# A minibinder at the surface of a Pseudomonas tetratricopeptide repeat protein

The target is a tetratricopeptide repeat protein from Pseudomonas: MNDLSEINLPLSQEIVAIVEAGNLLHEAGAYESALEKYGESWNMLPEPKEQWDLAHWIAKCYSRLYLELECYDEAKVWAVRAVQTKPPRETSSFILLGASHLGANEKESAYKFFKKAFELGKGRAFQGFDKKYLDFFTGYEEK

The starting binder has 90 residues: MERVRVVSANIGWYDGEDSVEIDLYFRLRGEEDGTVSREKLSAEVSGSEDDDERVDEAVERLLEQLEENPALKDSPEALERLRAVLEELR

Folding the sequences together gives this model.
Amino acid sequence: MNDLSEINLPLSQEIVAIVEAGNLLHEAGAYESALEKYGESWNMLPEPKEQWDLAHWIAKCYSRLYLELECYDEAKVWAVRAVQTKPPRETSSFILLGASHLGANEKESAYKFFKKAFELGKGRAFQGFDKKYLDFFTGYEEK
Amino acid sequence: MERVRVVSANIGWYDGEDSVEIDLYFRLRGEEDGTVSREKLSAEVSGSEDDDERVDEAVERLLEQLEENPALKDSPEALERLRAVLEELR
């Protein structure tokens, strides 16, 4: 993944500040305003957007907030983008994608992505997530 | 050194048959000039008979790397946030 700050430091600083503002709004429960900030930051990324490690961060912020809002289709879109831009052994993006599928009652798909995270980091990969996700994974019977 | 805050942190895993590797990816932002930097710390532990012992040792090695990181020297709040991320793994 490329580091925007190495080629356009002012733009990188501006994008980071906007994502941080979105995260503060998210923590304060101002969910619509947080989504507006994440969208603004995403739109500022130079094309192709997927080359930037900032794209990974923004996609995860989006996916977490949509998951919290129970907007599972949107959460899936952004979790896919997070998976496509993640560091090689990063596990939380698989859990976000699994959680989005589970919220949409797509249990086979949820299991598949939770399994990818579990293969990398076992149960510890699920730290920081709702306990129900690891519980679902460990209780799911493959067909 | 300019004071920094943690912008983001991510954990990468490779929990193999008789080894574990833990990566800590984090991003720092300067409080004065807003400079953004990317950091990666990594620890690999092998040969131990117990998965929990391997993870505990890997976390200890990462904690040592954090304490030695010059970018965090003047930023005890950033250091404590990253320490908490690692402590949660054990």

The site combines helices and loops. On one side, the target presents acidic D3, E20 and D53 alongside V16, W57 and K60. Further along come its loop from P87 to E90 and its stretch from L120 to Q127. The binder meets this surface with a three-stranded sheet and parts of two helices.

Every structure and binding effect here is computed, so each is at best a reasonable guess and none is a measurement. We compare each mutant with the parent, meaning the best design so far.

## The first strand and the second helix

How does N10→D/Y14→E alter the way the binder recognises the target? Predicted recognition worsens greatly. In the parent's first strand, N10 hydrogen-bonds to target K60 and rests against target E90, while Y14 lies against target R89. The mutant cannot be placed reliably on the target, so we have no new contacts to read. Both replacements add negative charge, but this pair alone cannot tell us which does the damage. We keep the starting design.

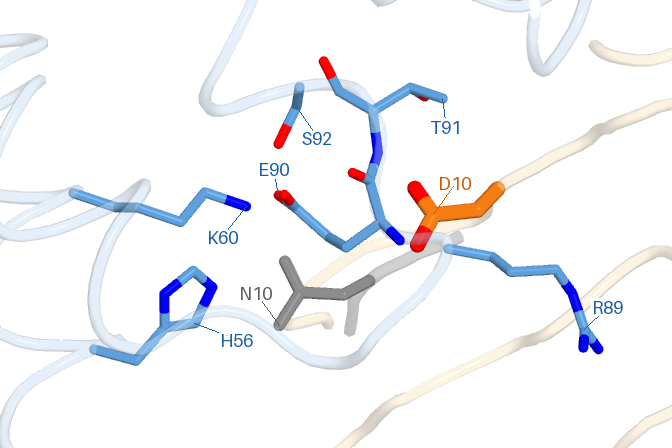
N10→D near target K60, R89 and E90, with the mutant laid onto the parent's pose, the old side chain gray, the new one orange and target residues blue. Throughout, dashed lines are the polar contacts of just the one model drawn; only those that persist from model to model count as bonds in the text.

In the computational model, does E88→A tighten or loosen the complex? It tightens it. Binder E88, near the end of the second helix, only grazes target Q127 and G128, whereas alanine settles against Q127. Elsewhere, binder Y25 gains a hydrogen bond to the backbone of target P88. A small, helix-friendly side chain probably fits here more easily than a long acid with no charged partner. We carry A88 forward.

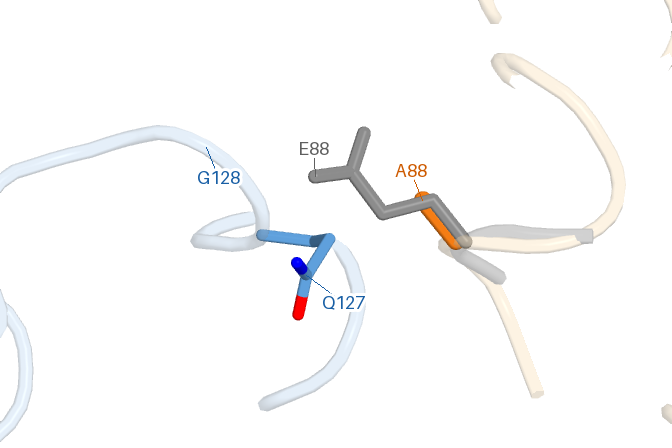
E88→A beside target Q127 and G128.

How should we characterise the effect of V7→L/W13→Y on binding? As very unfavourable, in the prediction. Both positions lie in the first strand. Binder V7 touches target V16 and W57, and binder W13 nestles among target T91, L120, G121, R124 and A125 while its backbone pairs with that of target R89. No dependable arrangement emerges for the mutant. Tyrosine may fill the pocket less well than the broad indole, or leucine may fit poorly, but the effects are not separated. The parent stays.

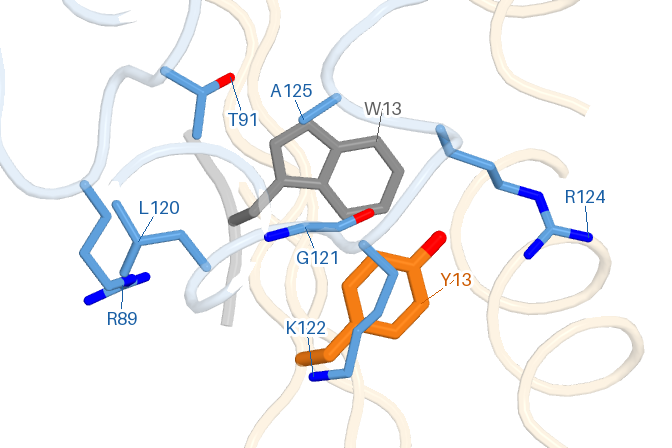
W13→Y, laid onto the parent's pose, among target R89, T91, L120, G121, R124 and A125.

Would N10→D on its own help or hurt the interaction? It is predicted to help. Asparagine's hydrogen bond to target K60 becomes a salt bridge, made by a side chain of almost the same shape. The aspartate also sits against the like charge of target E90, a cost that the pairing with lysine apparently outweighs. Elsewhere, binder D51 gains a salt bridge to target R124, and binder R27 loses one to target D3. D10 joins A88 in the parent.

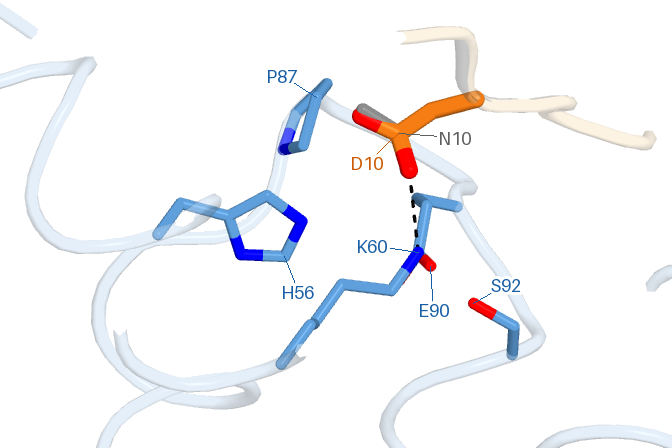
N10→D with target H56, K60, P87 and E90.

Does Y14→E alone strengthen or weaken the complex? It weakens the modelled complex severely, and we discard it. In this parent, Y14 only brushes target R89 and L120, yet the mutant has no trustworthy placement. Such light contacts do not explain so large a loss; perhaps tyrosine supports the strand between binder W13 and D15. The result does make Y14→E the likely culprit in the earlier N10→D/Y14→E mutant.

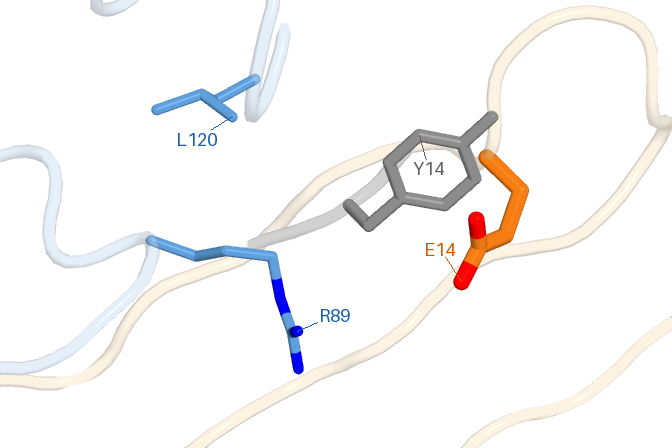
Y14→E, laid onto the parent's pose, near target R89 and L120.

## The second strand and its surroundings

Does Y25→R render the binder less effective? No, it is predicted to be about equally effective. Binder Y25, in the second strand, lies against target P87 and P88 and hydrogen-bonds to the P88 backbone. Arginine keeps only the P87 contact. Meanwhile, binder R27 comes to rest on target W57, and binder D10 loses its close fit against target E90. The aromatic ring seems dispensable, but with no gain the parent keeps Y25.

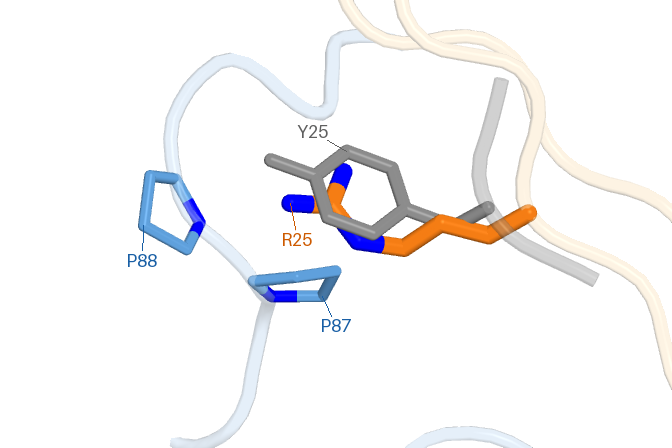
Y25→R beside target P87 and P88.

What does Y25→V/R29→H do to recognition of the target? In the prediction, recognition becomes far worse. The parent's Y25 covers target P87 and P88, and its R29, further along the same strand, forms a salt bridge with target E20. The mutant's position is too uncertain to assign contacts. Valine is much smaller than tyrosine, and histidine is shorter than arginine and mostly uncharged, but we cannot say whether one replacement or the combination is responsible. Neither is kept.

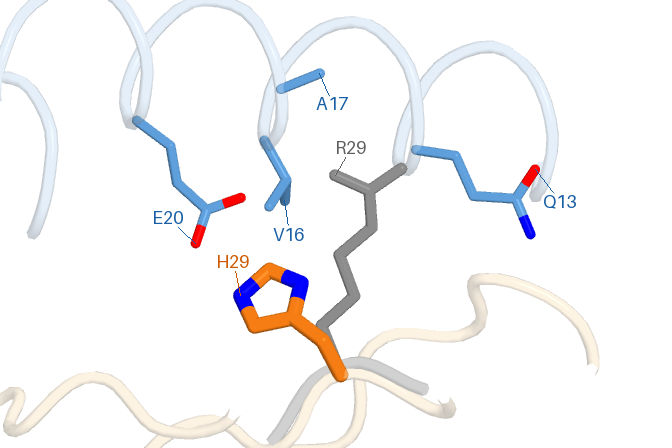
R29→H, laid onto the parent's pose, near target Q13, V16, A17 and E20.

Is the modelled complex tighter or looser with D15→E/D33→I? It is looser. Binder D15, in the first strand, makes backbone hydrogen bonds with target L120 and K122 and lies against G121 and K122; glutamate merely leans on K122. In a binder loop, D33 has a backbone hydrogen bond to target Q13, which isoleucine hardly reaches. The salt bridge from binder D51 to target R124 also goes. Side-chain changes can evidently disturb backbone bonds, although we cannot divide the blame here. The parent stands.

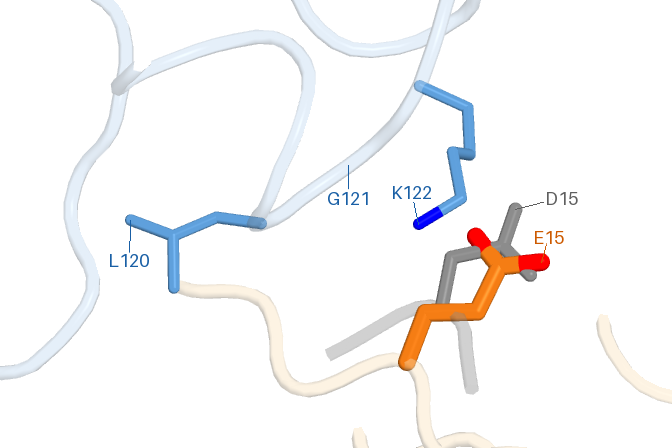
D15→E beside target L120, G121 and K122.

What is the effect of Y25→S on binding? Neutral: predicted binding is essentially unaltered. Serine gives up tyrosine's hold on target P87 and P88 and finds no lasting partner. Among other shifts, binder R27 meets target W57, binder K40 approaches the like charge of target R89, and binder G34 loses a backbone hydrogen bond to target Q13. We keep Y25, though its contact with the prolines appears to contribute little.

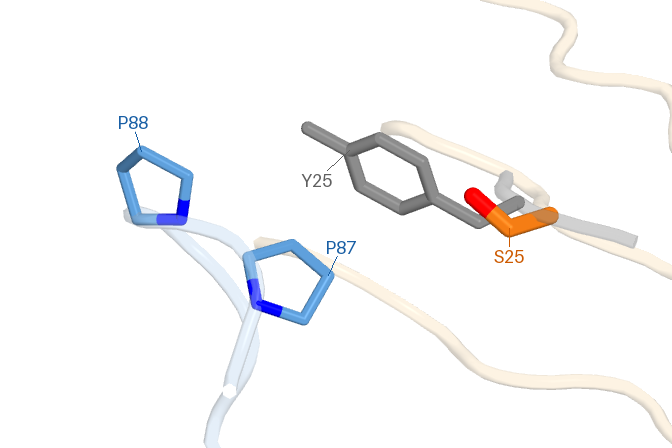
Y25→S beside target P87 and P88.

Would D10→P help or hurt the interaction with the target? Hurt, according to the model. The first-strand aspartate pairs with target K60, whereas proline only skims target K60, P87 and E90. Binder D51 also loses its salt bridge to target R124, while binder R27 regains one to target D3. Losing the charge pair with K60 is a plausible cause, consistent with aspartate outperforming asparagine, and proline may also distort the strand. D10 remains.

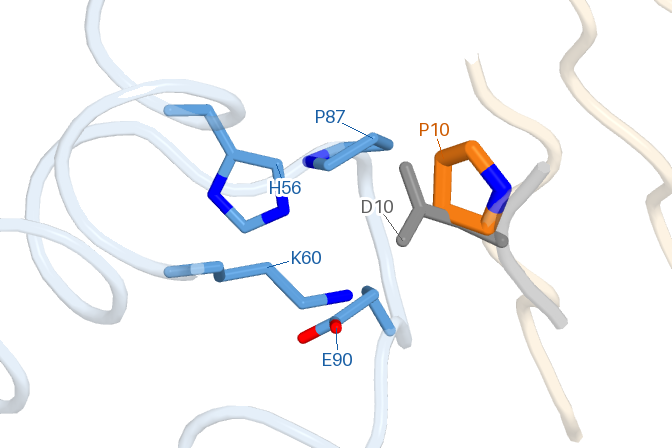
D10→P with target H56, K60, P87 and E90.

Does R29→M strengthen or weaken the complex? It is expected to do neither. The second-strand arginine's salt bridge to target E20 disappears, and methionine lies against target Q13 and V16 instead, while binder V36 loses touch with V16. The new nonpolar contact may compensate for the lost charge pair. The parent retains R29.

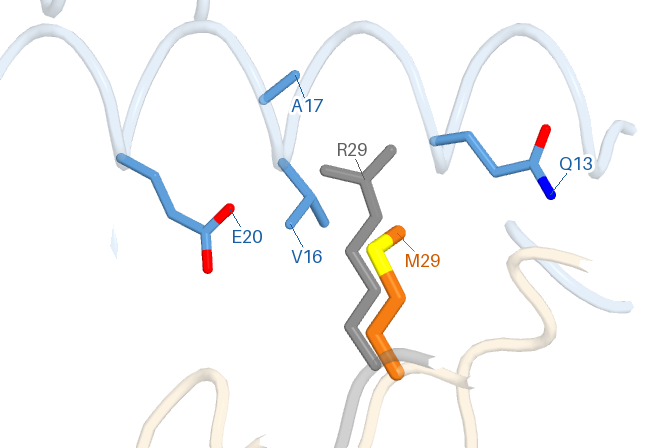
R29→M near target Q13, V16, A17 and E20.

## The face of the sheet and the first helix

Does D23→P/R38→D make the binder less effective? Yes, far less, by prediction. Binder D23, in the second strand, forms a salt bridge with target R89, and proline offers no stable contact in return. Binder R38, in the third strand, pairs with target D3 and D53 and hydrogen-bonds to the backbone of target M1; aspartate instead confronts those acids with their own charge. Binder D15 also loses its backbone pairing with target L120, and binder E21 its salt bridge to target R89. Repulsion and a distorted strand could each contribute, and we keep neither replacement.

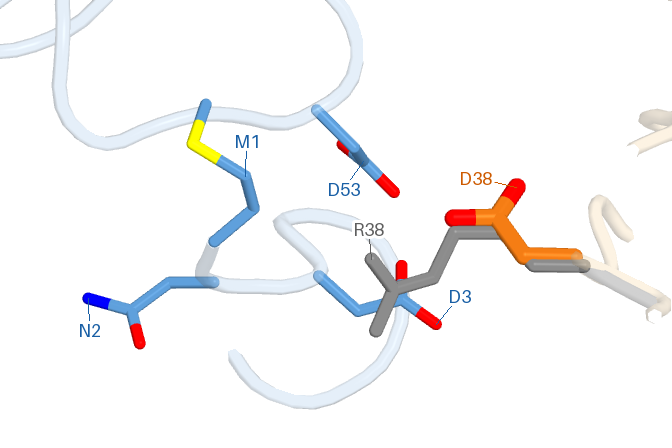
R38→D near target M1, D3 and D53.

How does V7→I/R38→L alter recognition? Predicted recognition is about unchanged. In this parent V7 rests on target W57, and the larger isoleucine reaches target V16 and E20 too. Leucine gives up the bonds of binder R38 to target M1, D3 and D53, leaving only a glancing contact with D53. A gain might be cancelling a loss, or both replacements might matter little. The parent is unchanged.

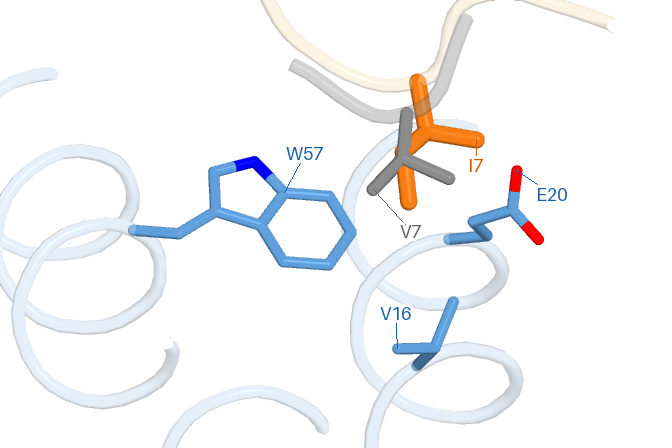
V7→I with target V16, E20 and W57.

In the model, does G12→Y tighten or loosen the complex? It loosens it greatly. Binder G12, in the first strand, lies lightly alongside target P88, R89 and E90. Tyrosine presses against target P87 and E90, but binder W13 loses its backbone pairing with target R89, and binder D10 no longer touches E90. The ring probably wedges the strand away from the target's loop. New contacts elsewhere, from binder R27 to target W57 and from binder A88 to target Q127, do not rescue it, so glycine stays.

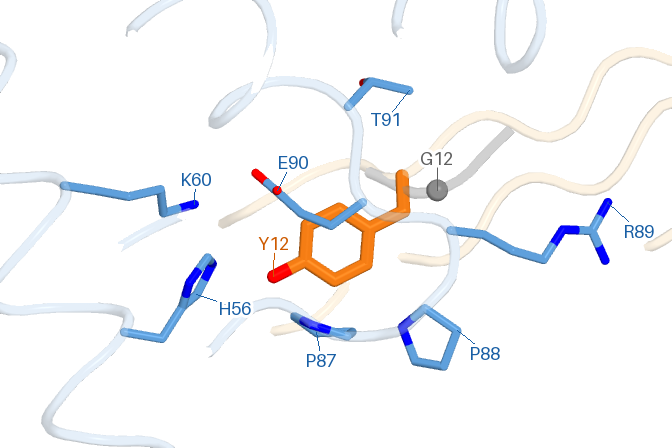
G12→Y beside the target's stretch from P87 to T91.

How would you characterise the effect of A9→I/D51→E? Favourable: predicted binding improves. Binder A9, in the first strand, has no lasting target contact, and isoleucine just reaches target K60. In the first helix, D51 has a salt bridge to target R124, whereas glutamate only grazes target K122 and R124. These local changes do not explain the gain. It may be indirect, since binder D10 now hydrogen-bonds to target H56 and meets target P87, and binder L89 settles on target Q127. We cannot credit either replacement alone, and both enter the parent.

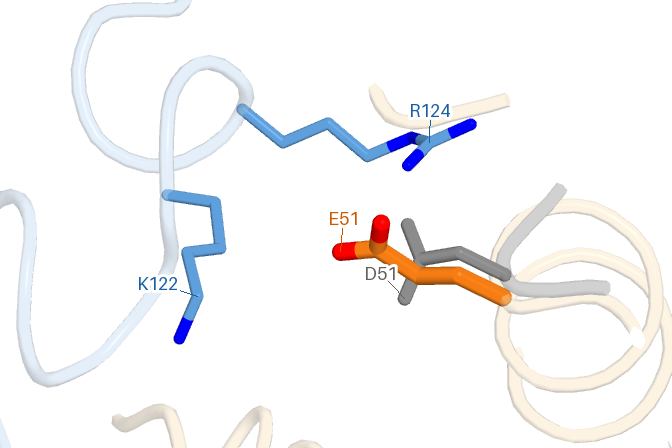
D51→E near target K122 and R124.

Would V7→S help or hurt the interaction? Neither, really, in the prediction. The parent's V7 now sits against target E20 and W57. Serine preserves those contacts and adds a hydrogen bond to E20, which may offset its smaller nonpolar surface. With an acid and an aromatic ring as neighbours, this position seems to accept either kind of chemistry. We keep V7.

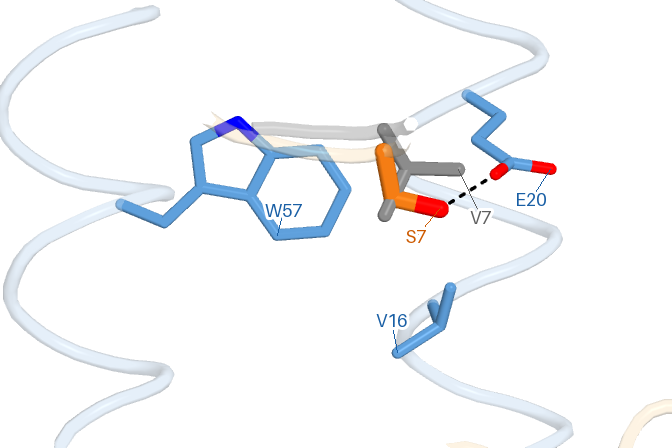
V7→S with target V16, E20 and W57.

Does E21→S strengthen or weaken the complex? Its computed strength stays about the same. Binder E21, in the second strand, lies along target R89 and forms a salt bridge with it. Serine scarcely reaches that arginine, but binder Y14 now rests against it. Target R89 also has binder D23 as a partner, which may be why the glutamate can be spared. The parent keeps E21.

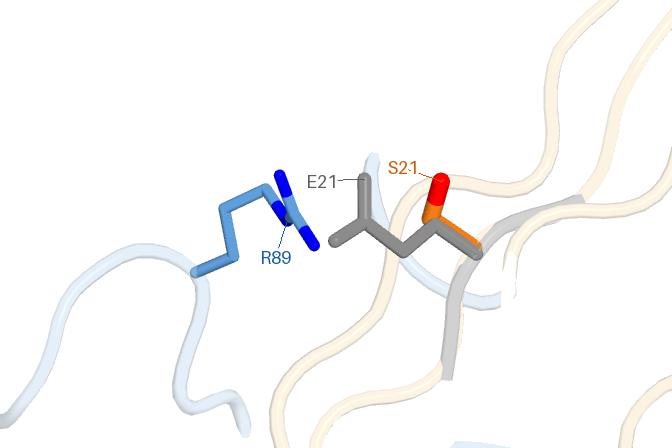
E21→S beside target R89.

Does R38→V render the binder less effective? No, the model finds it about equally effective. The third-strand arginine forms salt bridges with target D3 and D53, while valine makes only faint contact with them. As with leucine earlier, losing these bridges seems to cost little, perhaps because water competes well for such charges. The parent keeps R38.

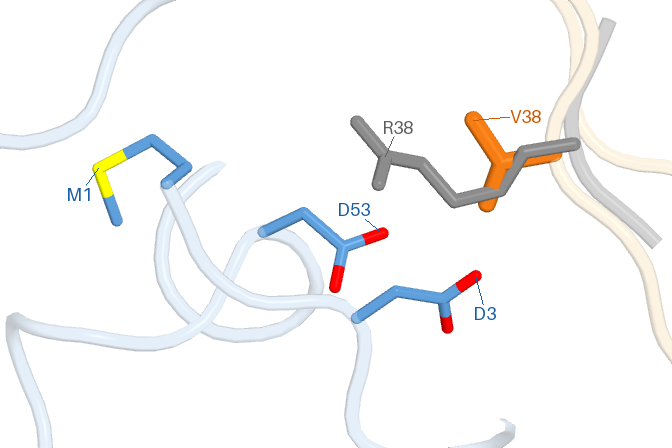
R38→V near target M1, D3 and D53.

## The interface as a whole

The best design carries A9→I/N10→D/D51→E/E88→A. It is predicted to bind far better than the start, and its interface is modelled with confidence.

Its sequence is: MERVRVVSIDIGWYDGEDSVEIDLYFRLRGEEDGTVSREKLSAEVSGSEDEDERVDEAVERLLEQLEENPALKDSPEALERLRAVLEALR

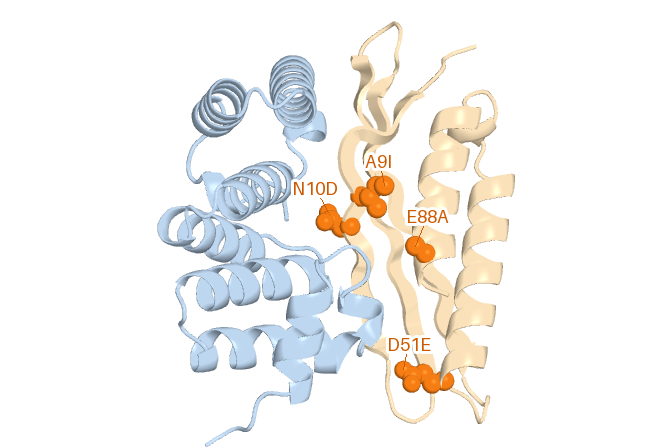
The whole final complex, with the target pale blue, the binder pale orange and the side chains that differ from the start as orange spheres.

So what does this target want from a binder? The predictions favour a first strand that lies close enough to pair backbone with backbone: binder I11 with target T91, binder W13 with target R89, and binder D15 with target L120. Along that strand they favour aspartate at 10 facing target K60, glycine at 12, and tyrosine over glutamate at 14. The binder's pocket-filling W13 and short acid D15 also look worth preserving, though each is changed only as part of a pair. Beyond these, the predictions favour a small alanine at 88 against target Q127, and binder I9 and E51 taken together.

The rest of the sheet appears more forgiving. Binder positions 7, 21 and 25 each accept serine, 29 accepts methionine and 38 accepts valine, so a visible salt bridge is not necessarily an important one. That tolerance need not extend to other residues or combinations, as Y25→V/R29→H shows. The predictions argue against bulk at 12, an acid at 14 and proline at 10, and, on the evidence of a paired replacement only, against proline at 23 or an acid at 38 facing target D3 and D53.